# Editing a minibinder against a PadR domain protein

The target is a transcription regulator PadR N-terminal domain-containing protein from Actinomycetes.

Target sequence: MPRGDVRAAVLLLLNDGPMHGYQLMQAIADRTQGRWQPSPGAIYPTISQLEDEGLLTLLASAGRKLATLTDAGREYVADNSSSWADPFAPFTGEEQTVDLREGLEQLHAAARQVARTGTAAQVEAAGKVLADARRALYLLLAGEASETAGEPAEPEQETNRDETAG

Starting minibinder sequence: SAEIIRKVYEEGLKFFPDHPELIKKIVEAVKEALEEVNKLSDEEKKQKVLDELAEQLQERFKEEYDLGESDIEFLLDMAFDLLEKLQ

Folding the sequences together gives this model.
């Protein structure tokens, strides 16, 4: 999983208005449909670093600390944000990359459920399903090798688990 | 109510599944702080008292547990946010 540019995300979100640290975490998760949930260890030190740089202030507000861009922070965003890669784009699902890890986790859970509660016939059938899936994934790679050897190169496209090569 | 407290607790467990007792203590402490200030009518005084209580809770839980300062700050921030919204 790519590590996100937390600094840019925080600055862009605060440019739209003041937020607490937890609200920043929620906003990042909401903006990326849950695909990016930064840890407290990524968010709170980043907020502290930006305060040390003079780009935001923290104000105590009803038991919490409210982060607000300073004038210098707003100027910094205005001067620099057009040159930043969009920090949310890697996580919005318009990405060229598919997160195979989530799919593998879901497959693992399904296989464990069949192993725990399935009949012997169902367990045997599940084994075949898993073997077939492994073979299909390797055939995708063999298609790439055949394409490289015999045809003009095309840009590789990564899709979700859709079987475009099989 | 107990349903609201359970939802806040579950949110904390998403990030710290190995520390259920800490999350429970933080949620109860924040609930008590909010109830204490709810007796006040002066909004500026409420905010000041909450700020002082939150600072005390940060120091208390930072000393009591070996989690990082950011982890305790997150749990308090989360609990204040959710309990205030749901009340």
């Amino acid at each position: 999983m790519p590590r996100g540019d937390v600094r840019a995300a925080v600055l862009l979100l605060l440019n739209d208005g003041p937020m607490h640290g937890y609200q920043l975490m929620q906003a990042i998760a909401d903006r990326t449909q849950g695909r990016w949930q930064p840890s407290p260890g990524a968010i709170y030190p980043t907020i502290s670093q930006l305060e040390d740089e003079g780009l935001l202030t923290l104000l105590a507000s009803a038991g919490r600390k409210l982060a607000t861009l300073t004038d210098a922070g707003r100027e910094y965003v205005a001067d620099n944000s057009s040159s930043w890669a969009d920090p949310f784009a890697p996580f919005t699902g318009e990405e060229q990359t598919v997160d195979l890890r989530e799919g593998l986790e879901q497959l693992h859970a399904a296989a464990r459920q069949v192993a725990r509660t399935g009949t012997a016939a169902q367990v045997e059938a599940a084994g075949k399903v898993l073997a077939d899936a492994r073979r299909a994934l390797y055939l995708l790679l063999a298609g790439e090798a055949s394409e490289t050897a015999g045809e003009p190169a095309e840009p590789e496209q990564e899709t979700n688990r859709d079987e475009t090569a099989g | 109510s107990a349903e609201i407290i359970r939802k806040v607790y579950e949110e904390g467990l998403k990030f710290f599944p190995d520390h259920p007792e800490l999350i429970k203590k933080i949620v109860e402490a924040v609930k008590e702080a909010l109830e204490e200030v709810n007796k006040l009518s002066d909004e500026e005084k409420k905010q000041k008292v909450l700020d002082e209580l939150a600072e005390q809770l940060q120091e208390r839980f930072k000393e009591e547990y070996d989690l990082g300062e950011s982890d305790i700050e997150f749990l308090l921030d989360m609990a204040f946010d959710l309990l205030e919204k749901l009340q």

All structures and binding effects described here are predicted by computation, and none has been measured.

1. S70A is predicted to leave binding about where it was. The binder's S70, in helix 4, rests against the target's Y44, while the alanine touches the neighboring P45 instead. Removing the hydroxyl trades one small contact for another, which suggests that this position does not depend on a polar group. The edit is not kept, and the starting sequence remains the best design so far.

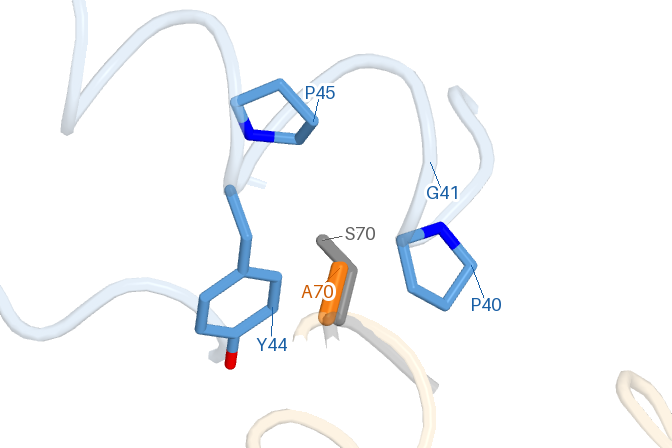
The S70A edit beside target residues P40, G41, Y44 and P45, with the old side chain in gray, the new one in orange and the target's residues in blue. Each close-up shows one of several predicted models, with close polar atoms joined by dashes; the text follows the consensus of the predictions, so the two can differ.

2. E11K is predicted to weaken binding. In helix 1 of the binder, E11 lies against the target's Y22 and forms a hydrogen bond with it. The lysine only grazes the target's Y22 and Q26, and the binder's F16 also loses contact with the target's P40. A carboxylate can accept a hydrogen bond from a tyrosine hydroxyl, whereas a charged lysine cannot, so the lost bond is a likely cause. E11 stays.

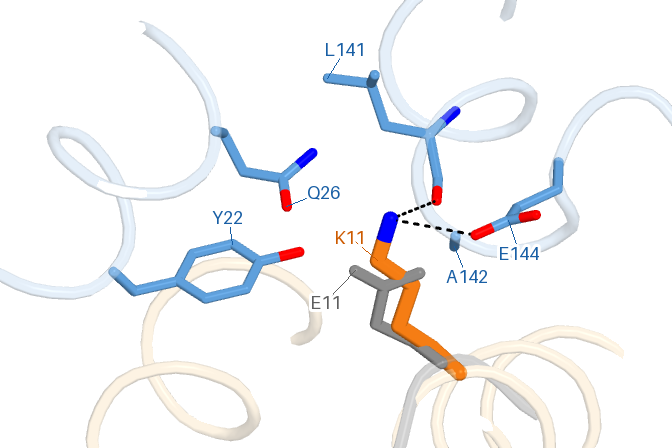
E11K with target residues Y22, Q26, L141, A142 and E144, the old binder superimposed on the new pose.

3. D51I is expected to hurt. The binder's D51, in helix 3, touches the target's A60 and hydrogen bonds to the backbone of the target loop at A62 and G63. Isoleucine keeps the A60 contact, but its hydrocarbon side chain cannot make those bonds. Elsewhere, the binder's Q47 picks up a bond to the A62 backbone, and E84 replaces D77 in a salt bridge with the target's R64. These adjustments apparently do not make up for the aspartate, which is retained.

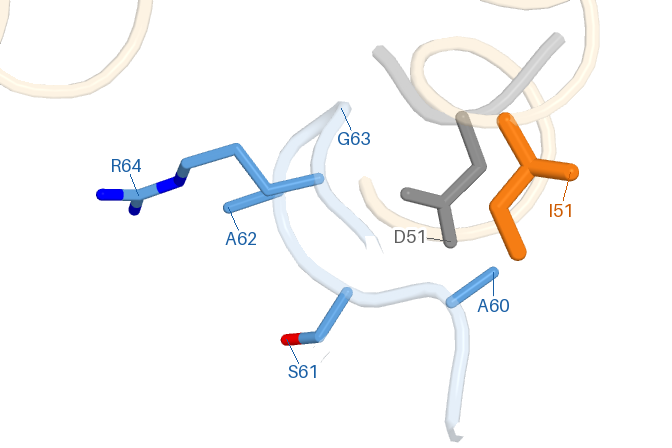
D51I alongside the target's A60, S61, A62, G63 and R64.

4. F16W is predicted to destabilize the complex considerably. Position 16 sits in a binder loop, and both the phenylalanine and the tryptophan lean on the target's P40. The binder even gains a hydrogen bond from K85 to the target's Q26, so the contacts do not explain the result. The larger ring may be hard to accommodate in this loop, though that is only a guess. The edit is dropped.

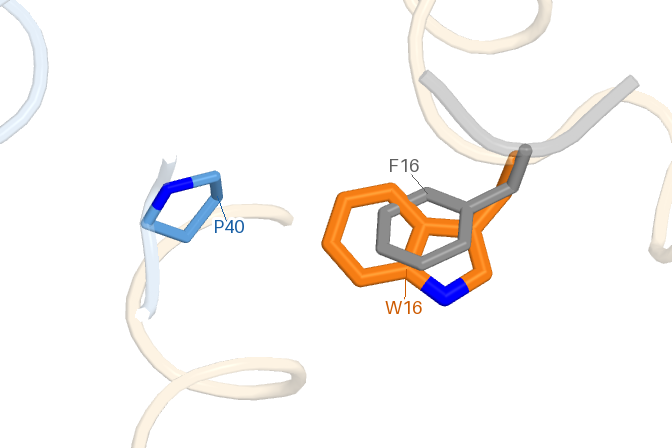
F16W next to the target's P40, with the old binder overlaid on the new pose.

5. Q47V is predicted to strengthen binding. The glutamine in binder helix 3 touches the target's A62, and valine reaches both A62 and S61. The binder's D51 also comes into contact with S61. A compact, nonpolar side chain plausibly fits these small target residues better than a long, polar one, and it has less freedom of movement to give up on binding. The Q47V design becomes the best design so far, and the next edit builds on it.

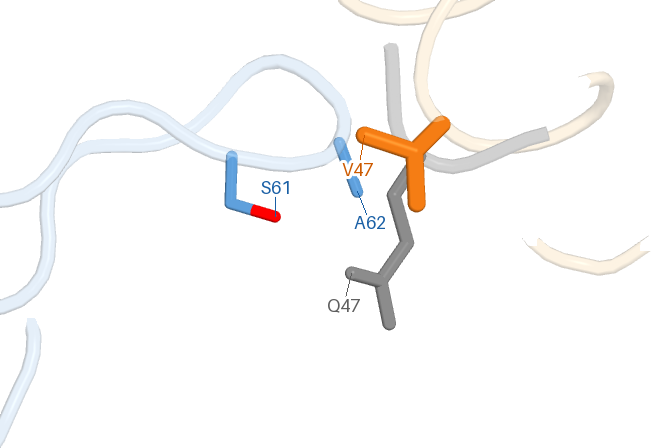
Q47V beside the target's S61 and A62.

6. F74V is expected to hurt binding. From helix 4, the binder's F74 lies against a largely hydrophobic patch formed by the target's Y22, M25, P40 and Y44. Valine still touches P40 and Y44 but no longer reaches Y22 or M25. A new salt bridge between the binder's E73 and the target's K65 does not appear to compensate for leaving part of the patch uncovered. The phenylalanine stays.

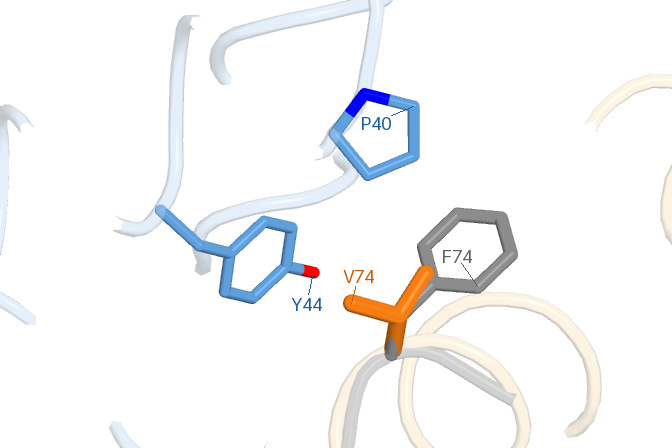
F74V with the target's P40 and Y44, the old binder aligned to the new pose.

7. With F74L, binding is predicted to weaken. Leucine reaches the same target residues as phenylalanine: Y22, M25, P40 and Y44. Around it, the binder's F15 shifts from P40 to Y22, S70 meets P40, and E84 forms a salt bridge with R64. The binder also loses the hydrogen bond from K14 to the target's Q37 and the contact between V47 and S61. Taken with the valine result, this suggests that the patch prefers a broad aromatic ring, since touching the same residues need not mean fitting them as well. F74 is retained.

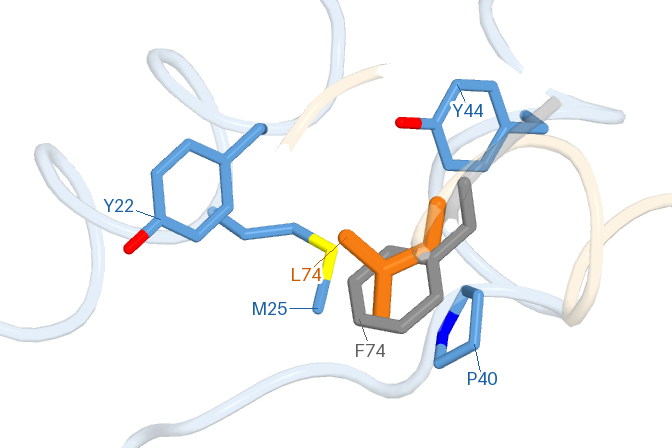
F74L among the target's Y22, M25, P40 and Y44.

8. F16L is predicted to make little difference. In the best design so far, the binder's F16 only brushes the target's P40, and leucine has no lasting contact with the target. Other contacts reshuffle, including those at the target's R64, which gains a salt bridge with the binder's E84 and loses the one with D77. Since leucine is tolerated and tryptophan is not, position 16 seems more sensitive to added bulk than to losing its ring. The edit is not carried forward.

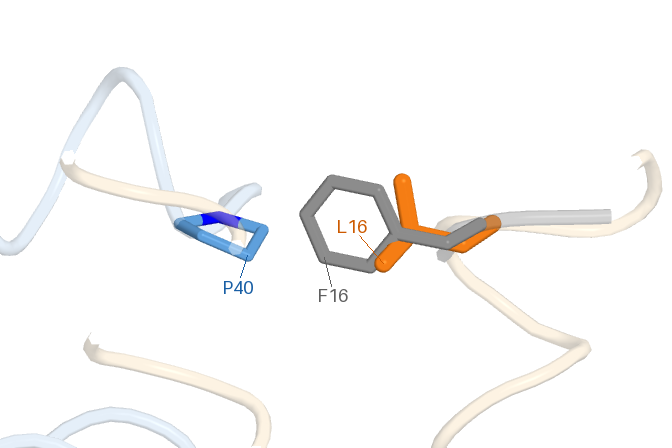
F16L near the target's P40.

9. For E84Y, the prediction is a much less stable complex. This position lies near the end of binder helix 4, and neither side chain does more than skim the target's R64. The larger changes are elsewhere, as the binder loses the D77 salt bridge to R64, the K14 hydrogen bond to Q37 and the V47 contact with A62. Its gains include a hydrogen bond from D81 to the target's H20. Removing a negative charge near the arginine may contribute, but the faint direct contact does not account for so large an effect. E84 stays.

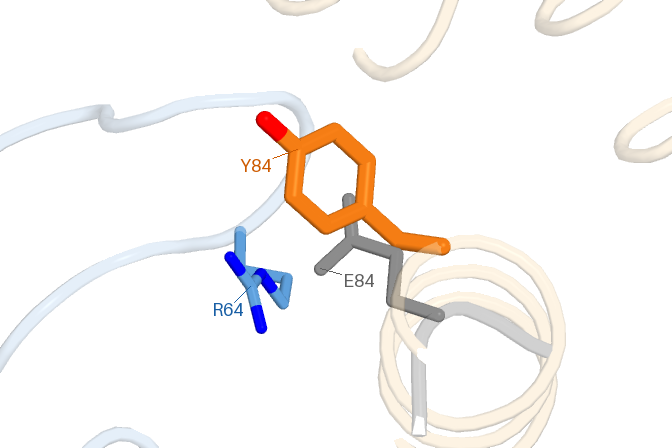
E84Y near the target's R64.

10. D51M is predicted to destabilize the complex. Methionine stretches along the target's A60, G63 and R64, but gives up the aspartate's contact with S61 and its hydrogen bonds to the backbone of A62 and G63. Other contacts shift too, with the binder's K14 losing its bond to the target's Q37 and F15 leaving P40. Both hydrophobic replacements at position 51 remove the backbone bonds and both fare worse, which suggests that this target loop needs a polar partner here. The edit is discarded.

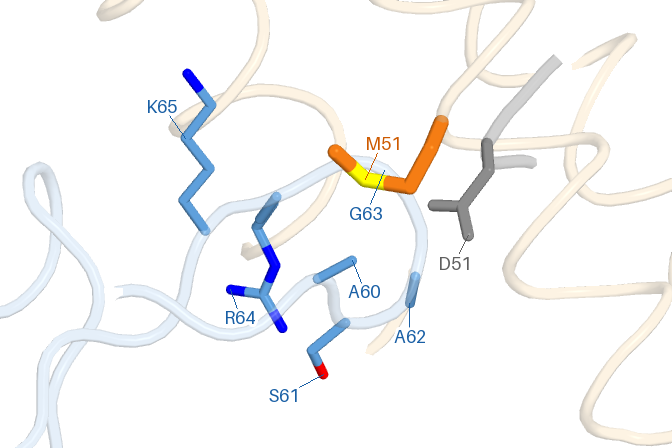
D51M against the target segment A60, S61, A62, G63, R64 and K65.

11. M78I is expected to hurt. Methionine and isoleucine both contact the target's Y22 from binder helix 4, but with isoleucine the binder's L82, one turn along, loses its own contact with that ring. Isoleucine branches close to the backbone and is less adaptable than methionine, so it may disturb the way the helix settles around the tyrosine. M78 is kept.

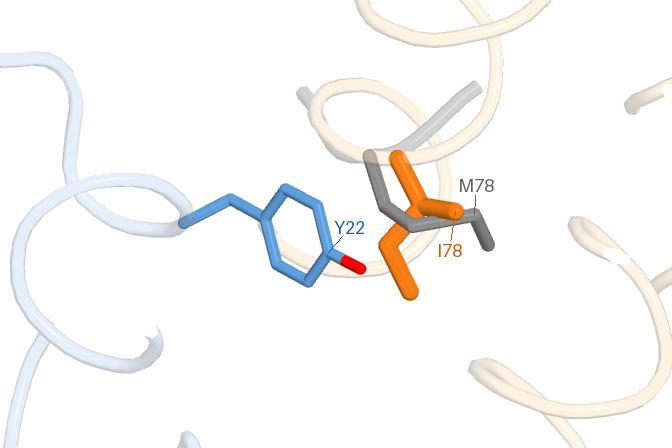
M78I beside the target's Y22, with the old binder superimposed on the new pose.

12. D81N is predicted to weaken binding sharply. The binder's D81, in helix 4, touches the target's Y22 and R64 and forms a salt bridge with the arginine. Asparagine is nearly the same shape but uncharged, and it keeps only the Y22 contact. The binder's D77 also loses its salt bridge to R64, while E84 gains one. That same exchange of partners carried no clear cost with F16L, which points to the charge at position 81 as the important loss. The aspartate stays.

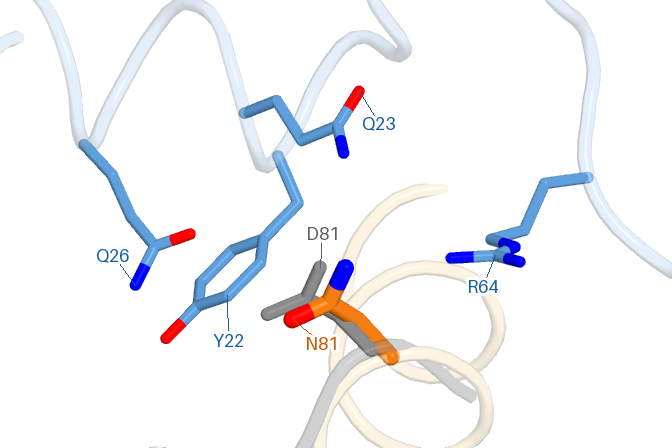
D81N with the target's Y22, Q23, Q26 and R64.

13. F80I is predicted to stabilize the complex. Both side chains extend from binder helix 4 to the target's G63 and R64, and the only other change is that the binder's V47 no longer touches S61. The contacts therefore offer no clear explanation. One possibility is that the smaller isoleucine sits more comfortably against this turn in the target than a rigid ring does. The edit is kept, making Q47V/F80I the best design so far.

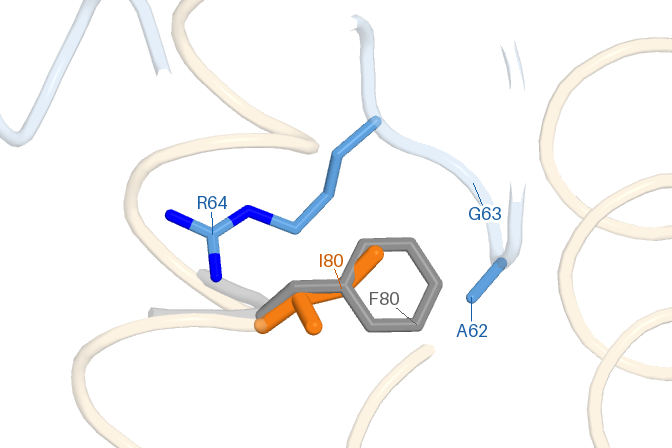
F80I beside the target's A62, G63 and R64, with the old binder overlaid on the new pose.

14. K14R is expected to neither help nor hurt appreciably. In binder helix 1, lysine and arginine each form a hydrogen bond with the target's Q37. The binder's D77 also gains some contact with the target's Y44. Both side chains are long, positively charged hydrogen bond donors, so they probably do the same job. The design keeps K14.

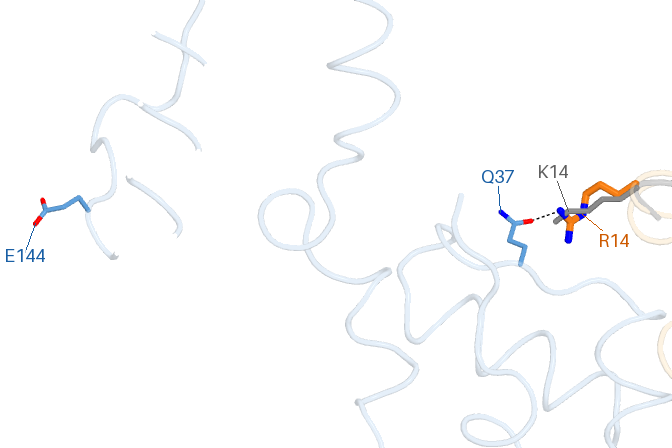
K14R with the target's Q37 and E144.

15. E10N leaves predicted binding essentially unchanged. Position 10 is in binder helix 1, and neither glutamate nor asparagine makes a persistent contact with the target. The binder's D77 again settles against the target's Y44, with no evident benefit. A neutral result is reasonable for a swap between polar residues away from the contact surface, and the edit is not adopted.

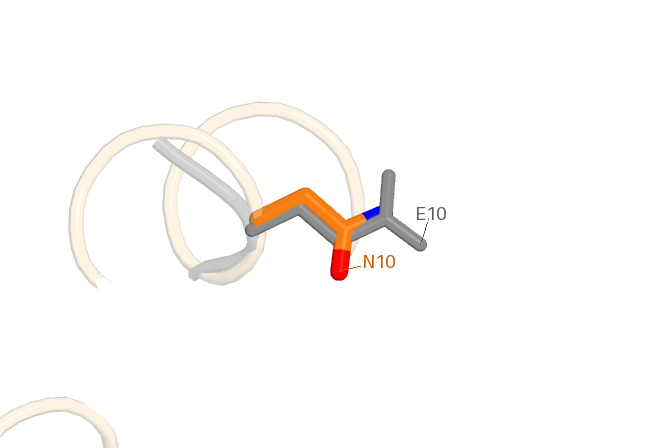
E10N on the binder, with no target residue close enough to be drawn.

The best design overall is Q47V/F80I. It is predicted to bind much more strongly than the starting design, and its interface is modelled with confidence.

Final sequence: SAEIIRKVYEEGLKFFPDHPELIKKIVEAVKEALEEVNKLSDEEKKVKVLDELAEQLQERFKEEYDLGESDIEFLLDMAIDLLEKLQ

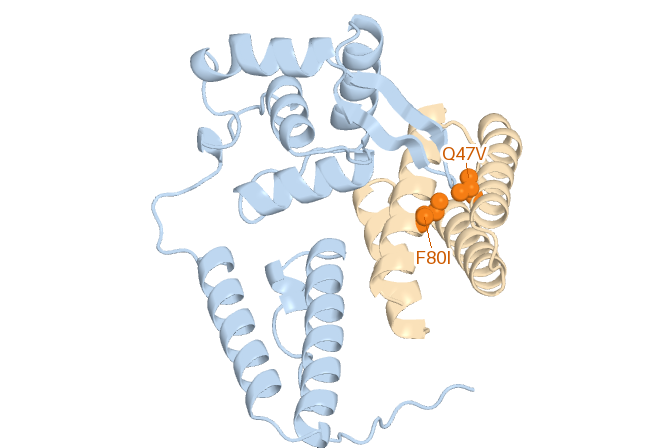
The final complex, with the target in pale blue, the binder in pale orange and the side chains that differ from the start as orange spheres.

The predictions favor a binder whose helix 4 covers the target's Y22, M25, P40 and Y44, with an aromatic ring at position 74 and a flexible methionine at 78. Acidic side chains support this core: the binder's E11 bonds to Y22, D81 pairs with R64, and D77 links R64, Y44 and the backbone of G21 and Y22. The nearby E84 is also best left acidic. Along the target's S61 to R64 stretch, the preference is for branched hydrophobic residues at binder positions 47 and 80, with D51 hydrogen bonding to the loop backbone.

The changes predicted to be most costly are removing the charge at binder position 81, tyrosine at 84 and tryptophan at 16. Lysine at 11, hydrophobic residues at 51, smaller aliphatic residues at 74 and isoleucine at 78 are also disfavored. Positions 10, 14 and 70 appear to tolerate conservative swaps, as does leucine at 16, but none of these brings a predicted gain.